# Side-chain swaps at a nanobody interface with an Xcc1710-like domain

The starting design was a nanobody that lay against an Xcc1710-like domain-containing protein from Pseudomonadota, using all three CDRs and part of its framework.

Target sequence: MKLHLTQAAGNQLITGHAPEWVEVNAQRYHGSLLVLPNLLVTDWQVADFDALTVADFERIAELAPEVVLLGTGDKHRFIHPRLTTSLTARGIPVECMTTAAACRTYNILMAEDRHVAAALLVNPAAS

Starting nanobody: EVQLLESGGGEVQPGGSLRLSCAASGFVDSILYESWYRQAPGKQREWVSTIKKRGRNFYAESVKGRFTISRDNAKNTLYLQMSSLRAEDTAVYYCAALLRLGLGPDQRVYWGQGTLVTVKP

Modelled complex:
Amino acid sequence: MKLHLTQAAGNQLITGHAPEWVEVNAQRYHGSLLVLPNLLVTDWQVADFDALTVADFERIAELAPEVVLLGTGDKHRFIHPRLTTSLTARGIPVECMTTAAACRTYNILMAEDRHVAAALLVNPAAS
Amino acid sequence: EVQLLESGGGEVQPGGSLRLSCAASGFVDSILYESWYRQAPGKQREWVSTIKKRGRNFYAESVKGRFTISRDNAKNTLYLQMSSLRAEDTAVYYCAALLRLGLGPDQRVYWGQGTLVTVKP
């Protein structure tokens, strides 16, 4: 599936978040996702932090953000540098933080016209 | 705190025009950007248009060319000029503002109570 890189999605605002979901432009999403000012990727398909692979970060690198905010869920986690080589080799920093912090930081950077990518992990739907 | 109050909604014939206003009061210097959203009966709220602090404007594809967002900084008022209105534009329209809280990275999205726009069939 090709995603449009036009002005149609030039201001993705994170309007809410919870441990199990992230709301982008008033629409809730219950799986892990990538949020950029001009693009929403809802099929990133990362189940949790421990399931992250090199390929998951290579997919982000293809979007050429200037910085990646990795929302690691409810707890701050450190990502193994081997996983993010595709980004760091291109000079794209990866900042790890809780998903809640990533949502807040993303909105600030997006409001400043920064080409930020928020890679957001959420908890599975509760049962 | 910031308070947002929408006005200017009403009934209009297809092809008609309306201008919505959103007056902001309180700590308006903390506003980083402002947006319009809408919610039609039985549907989820959807994004319509955004104006950023630097005056850059963004529009949903469904309204591009028909709606214009603008801001009067002296009055702290956001506008949405709607023209060529269609039945599918019938919705409650909400303004929203992103505010930076304090000196850190904290921020909050504030919503108005909404103003109803009805485009008659």

CDR1 and CDR3 met the target helix spanning R104 to E112, CDR2 reached the target loops around N11 and D113, and the framework covered target T15 and N25 to Q27. Numbering runs sequentially along each chain, not by an antibody scheme. All structures and binding changes described here were computed, not observed.

## The surface around target L13 and N107

The first design swapped F to D at position 58 and L to Y at position 98. F58 in CDR2 had rested on target G10, and L98 in CDR3 on target L13 and N107. The predicted verdict was detrimental. No reliable pose emerged, but lost nonpolar packing or crowding by tyrosine could have been responsible.

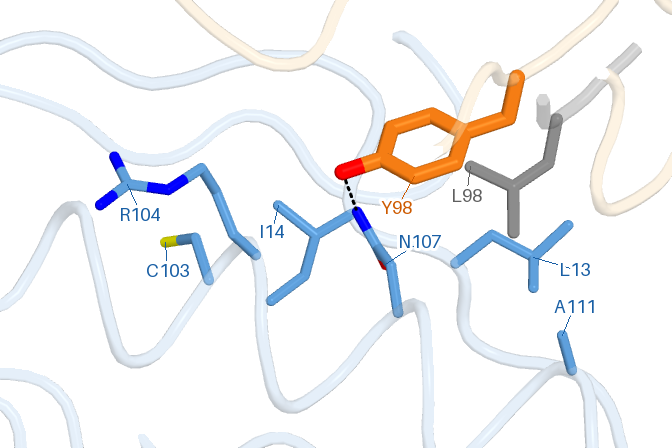
L to Y at position 98, with the old side chain gray, the new one orange and target residues, including L13 and N107, blue. Dashes in these pictures mark polar contacts in a single prediction; the text counts only contacts that most of the models share.

The next design combined Y to R at position 33, L to Q at position 98 and D to E at position 106. Y33 in CDR1 had covered target L13, M110 and A111, sharing the first with binder L98, while D106 had paired with target R104. This binder was predicted to bind far more weakly than the start. Its placement was uncertain, though polar replacements plausibly suited the nonpolar patch poorly.

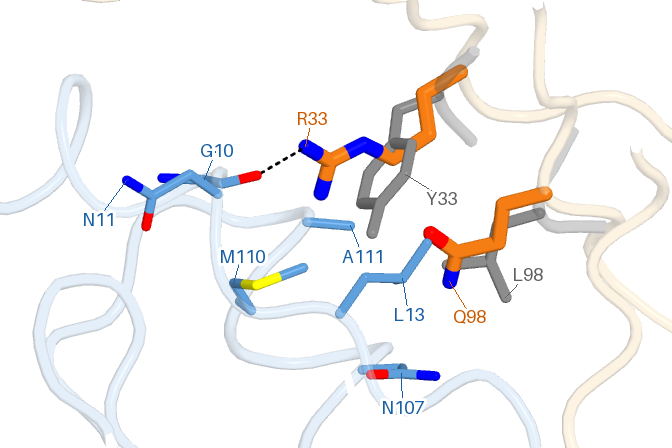
Y to R at position 33 and L to Q at position 98, near target L13, N107 and M110.

Another design changed Y to W at position 33 and L to Y at position 98, both neighbours of target L13. Of the start and this variant, the better predicted binder was the start. The variant could not be placed reliably; two enlarged side chains may have overfilled the space.

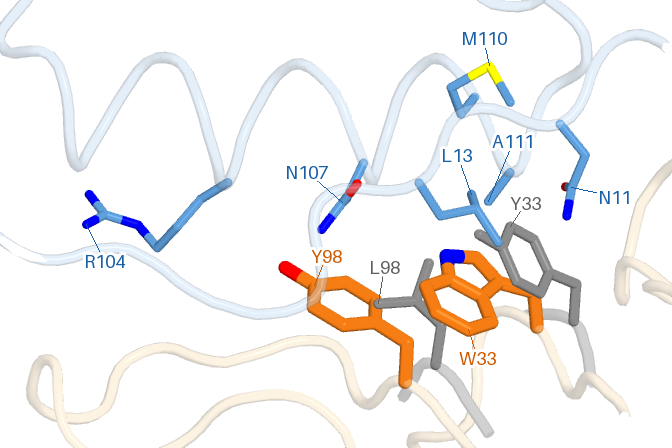
Y to W at position 33 and L to Y at position 98, near target L13, N107 and A111.

The residues covering target G10 and the target L13 patch then changed together: Y to K at position 33, F to Y at position 58 and L to F at position 98. Against the start, this design was expected to lose heavily on binding. Burying lysine's charge was one possible cost, although no dependable pose supported that inference.

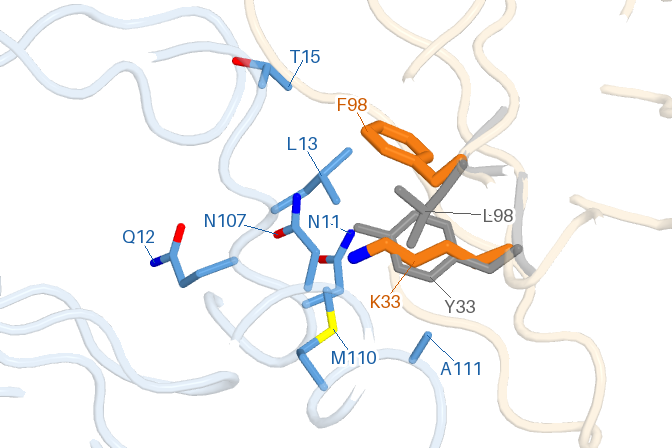
Y to K at position 33 and L to F at position 98, overlaid on the earlier pose near target L13, N107 and M110.

## CDR3 along the helix and CDR2 at the loop

Within CDR3, one design swapped L to V at position 99 and P to Y at position 105. L99 had made no lasting contact, and P105 had only grazed target R104 and I108. With these swaps, the nanobody was predicted to grip better, and it became the current lead. Y105 lay against target T105, I108 and L109, and binder R100 gained a salt bridge to target E112. The ring probably covered nonpolar helix surface beyond proline's reach, though neither swap was tested alone.

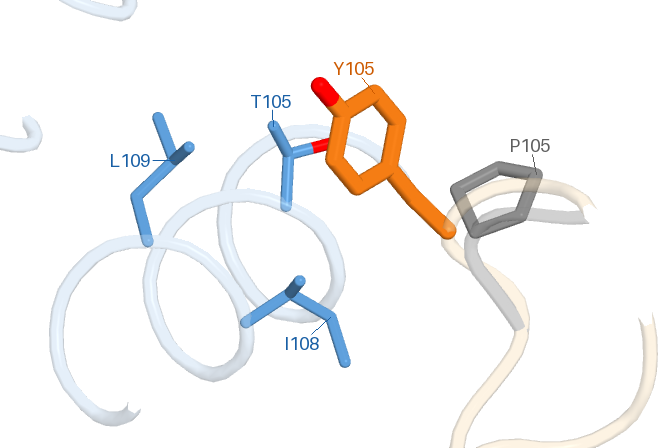
P to Y at position 105, beside target T105, I108 and L109.

On that background came Y to E at position 33 and Q to F at position 107. Y33 had occupied its nonpolar patch, while Q107 had touched target R104 and I108 and hydrogen-bonded to target N107. The computed effect was strongly detrimental. No trustworthy pose resulted; a buried carboxylate or the loss of a polar partner might have contributed.

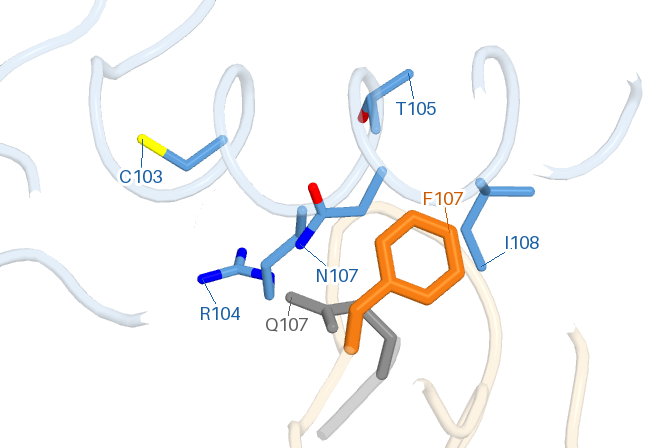
Q to F at position 107, overlaid on the earlier pose near target R104, N107 and I108.

The following design swapped F to L at position 58 and V to L at position 109. F58 had contacted target G10 and N11, and V109 target L13. This binder was predicted to bind more strongly than the current lead and replaced it. L58 now met target A9, and binder L109 met target T15. Hydrogen bonds appeared from Y33 to target N11 and from Q107 to the target R104 backbone, while R100's salt bridge and some packing by L98 and Q107 disappeared. The benefit may have come from this broader resettling.

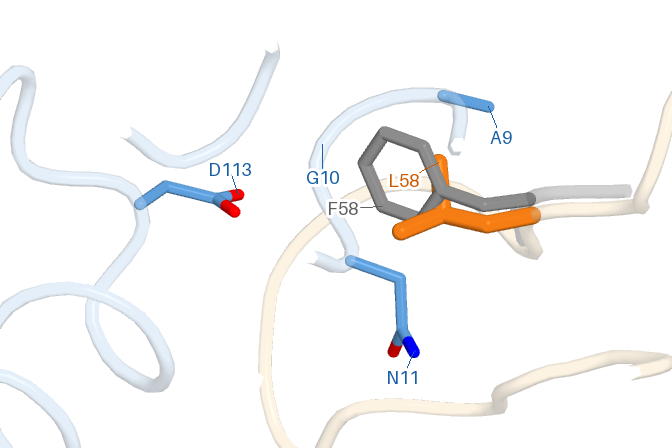
F to L at position 58, near target A9, G10 and N11.

Next came Y to F at position 59 and Q to Y at position 107. Y59 had brushed target A9, whereas Q107 had hydrogen-bonded to target R104 and N107. Of the two designs, the current lead was by far the better predicted binder. The variant's pose was unresolved, but a bulky ring may have fitted poorly against the helix.

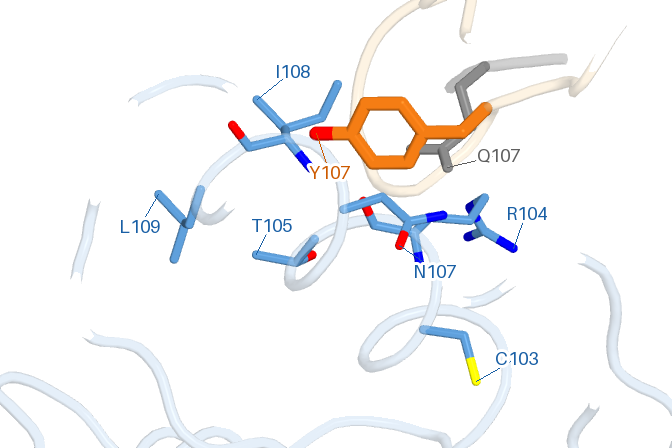
Q to Y at position 107, overlaid on the earlier pose beside target R104, N107 and I108.

A further design swapped R to K at position 100 and Y to N at position 105. R100 had skimmed target I108, and Y105 had covered target T105 and I108. Once these swaps were introduced, the modelled interaction weakened. K100 held no stable contact and N105 reached only target I108, although binder T50 gained packing against target N11. Reduced coverage of the helix was a likely cause.

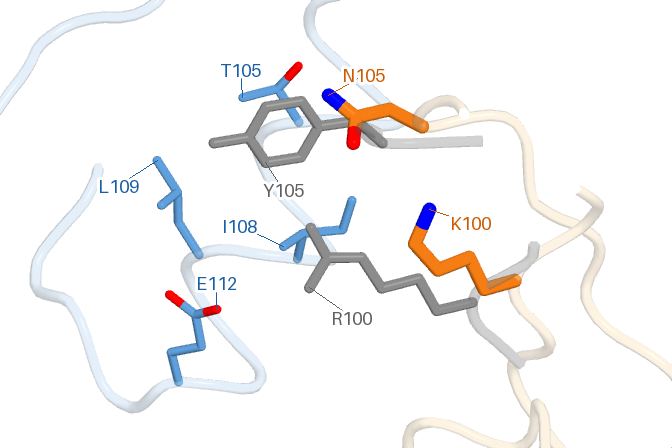
Y to N at position 105 and R to K at position 100, near target T105, I108 and E112.

## Contacts near target N11 and R104

A single swap, Y to I at position 59, altered a residue that had only lightly touched target A9. Against the current lead, it was predicted to lose on binding. I59 made no persistent contact, and Y33 lost its hydrogen bond to target N11. Direct contacts explained little; the tyrosine may have supported neighbouring binder residues.

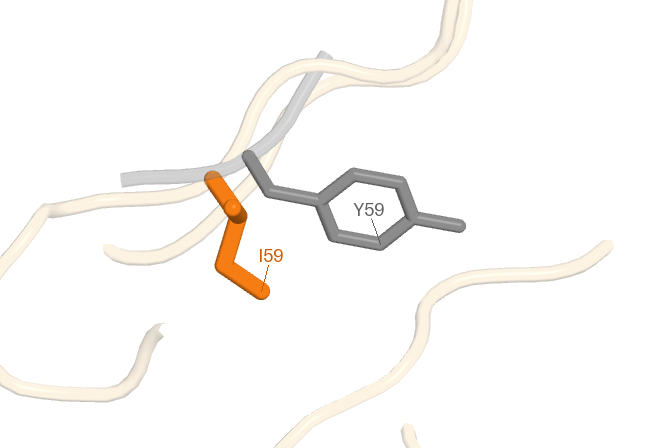
Y to I at position 59, with no target residue close enough to be drawn.

The next design paired Y to L at position 59, beside target A9, with Q to L at position 107, the partner of target R104 and N107. With these swaps, the predicted grip was far worse. L59 still grazed target A9, and L107 lay against target R104, N107 and I108 without hydrogen bonds. Y33's bond to target N11 also vanished, although R56 gained a salt bridge to target D113. Nonpolar packing apparently could not replace the lost bonds.

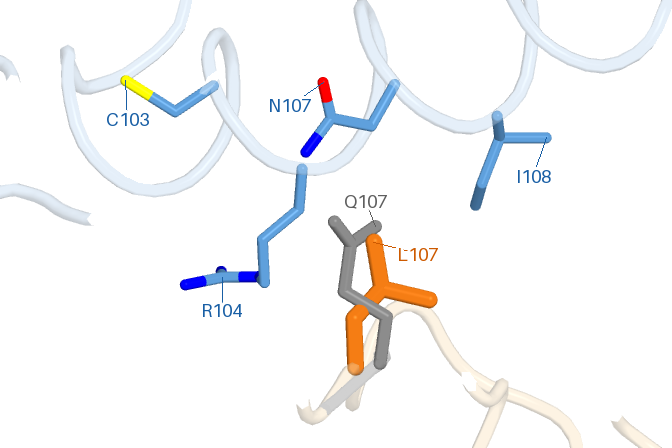
Q to L at position 107, beside target R104, N107 and I108.

Three swaps followed: T to I at position 50, R to G at position 56 and D to E at position 106. T50 had hydrogen-bonded to target N11, R56 had lacked a regular partner, and D106 had formed a salt bridge with target R104. The combination was computed to be detrimental. I50 touched target N11 without bonding, and E106 scarcely reached target R104. Y37 gained contact with target A26, but Y33 and K52 lost hydrogen bonds to target N11 and M110, respectively. The polar losses probably outweighed the added packing.

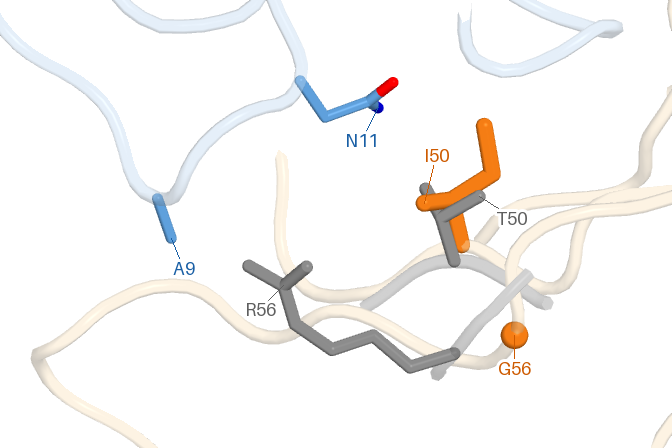
T to I at position 50 and R to G at position 56, with target A9 and N11.

Another single swap, Q to S at position 107, replaced the glutamine bonded to target N107 and the target R104 backbone. This binder was predicted to bind more strongly and became the current lead. S107 kept the backbone bond and touched target I108. Y105 gained a backbone hydrogen bond to target T105 and packing against target L109, and R100 again paired with target E112, though K52 lost its bond to target M110. A small polar side chain may have let CDR3 settle closer, consistent with the poorer designs carrying F, Y or L here.

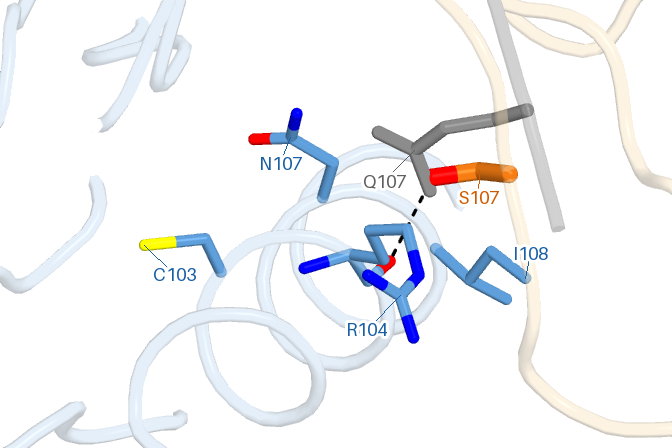
Q to S at position 107, beside target R104, N107 and I108.

## CDR1 and the helix around target A111

One design swapped L to I at position 32, L to N at position 98 and Y to L at position 105. L32 had brushed target I108 and A111, L98 had met target N107, and Y105 had covered target T105, I108 and L109. Between this variant and the current lead, the prediction strongly favored the lead. No reliable pose was obtained, but diminished packing along the helix was a plausible cause.

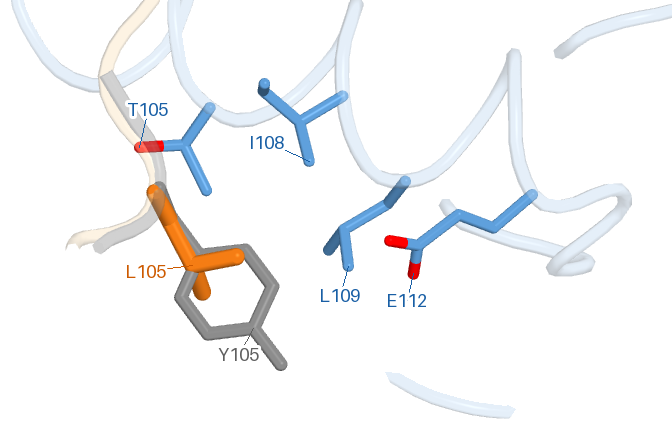
Y to L at position 105, near target T105, I108 and L109.

Another combined Y to L at position 33, N to I at position 57 and L to V at position 109. Y33 had contacted target L13, M110 and A111, N57 had no consistent partner, and binder L109 had touched target L13 and T15. Once these swaps were made, the modelled interaction strengthened, and all were kept. L33 met target M110 and A111, V109 met target L13, and I57 remained unengaged. L32 and K52 gained packing against target A111, and K52 recovered its bond to the target M110 backbone, while R100's salt bridge lapsed. Compact, nonpolar leucine may have fitted where charged residues and tryptophan had not, but its contribution was not isolated.

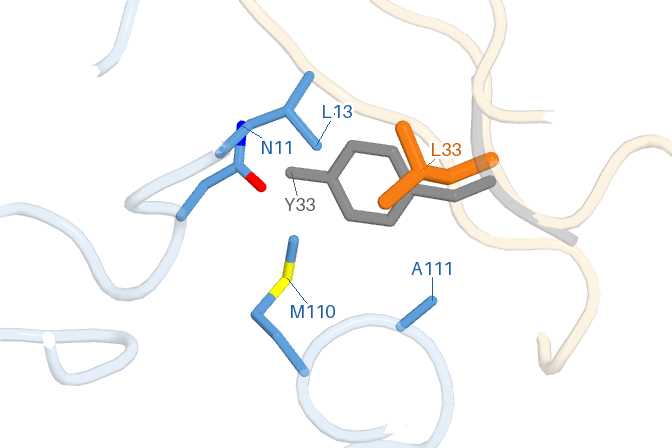
Y to L at position 33, near target L13, M110 and A111.

## The interface as a whole

This last design ranked best and was predicted to bind far better than the start. It carried L33, I57, L58, V99, Y105 and S107, with position 109 restored to valine.

Final nanobody: EVQLLESGGGEVQPGGSLRLSCAASGFVDSILLESWYRQAPGKQREWVSTIKKRGRILYAESVKGRFTISRDNAKNTLYLQMSSLRAEDTAVYYCAALVRLGLGYDSRVYWGQGTLVTVKP

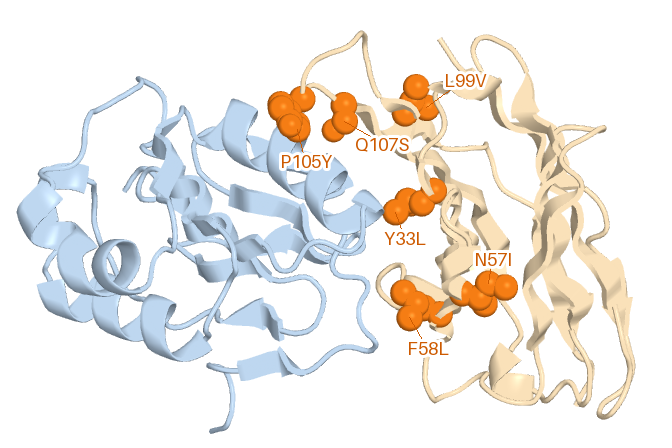
The final complex, with the target pale blue, the binder pale orange and side chains differing from the start as orange spheres.

Along the target helix, the predictions favored tyrosine at binder position 105, a small hydrogen-bonding residue at 107 and aspartate at 106 opposite target R104. They favored leucines at binder positions 33 and 98 around target L13, M110 and A111, and leucine at 58 with threonine at 50 beside target N11. Binder Y59 was worth retaining despite its slight contact, while the framework contacts of Y37, W47 and W111 went untested. Designs fared worse with charge or extra bulk at binder position 33, polar or aromatic residues at 98, asparagine or leucine at 105, or large hydrophobic residues at 107. Only positions 59 and 107 were changed alone, so the other preferences remained inferences from combined swaps.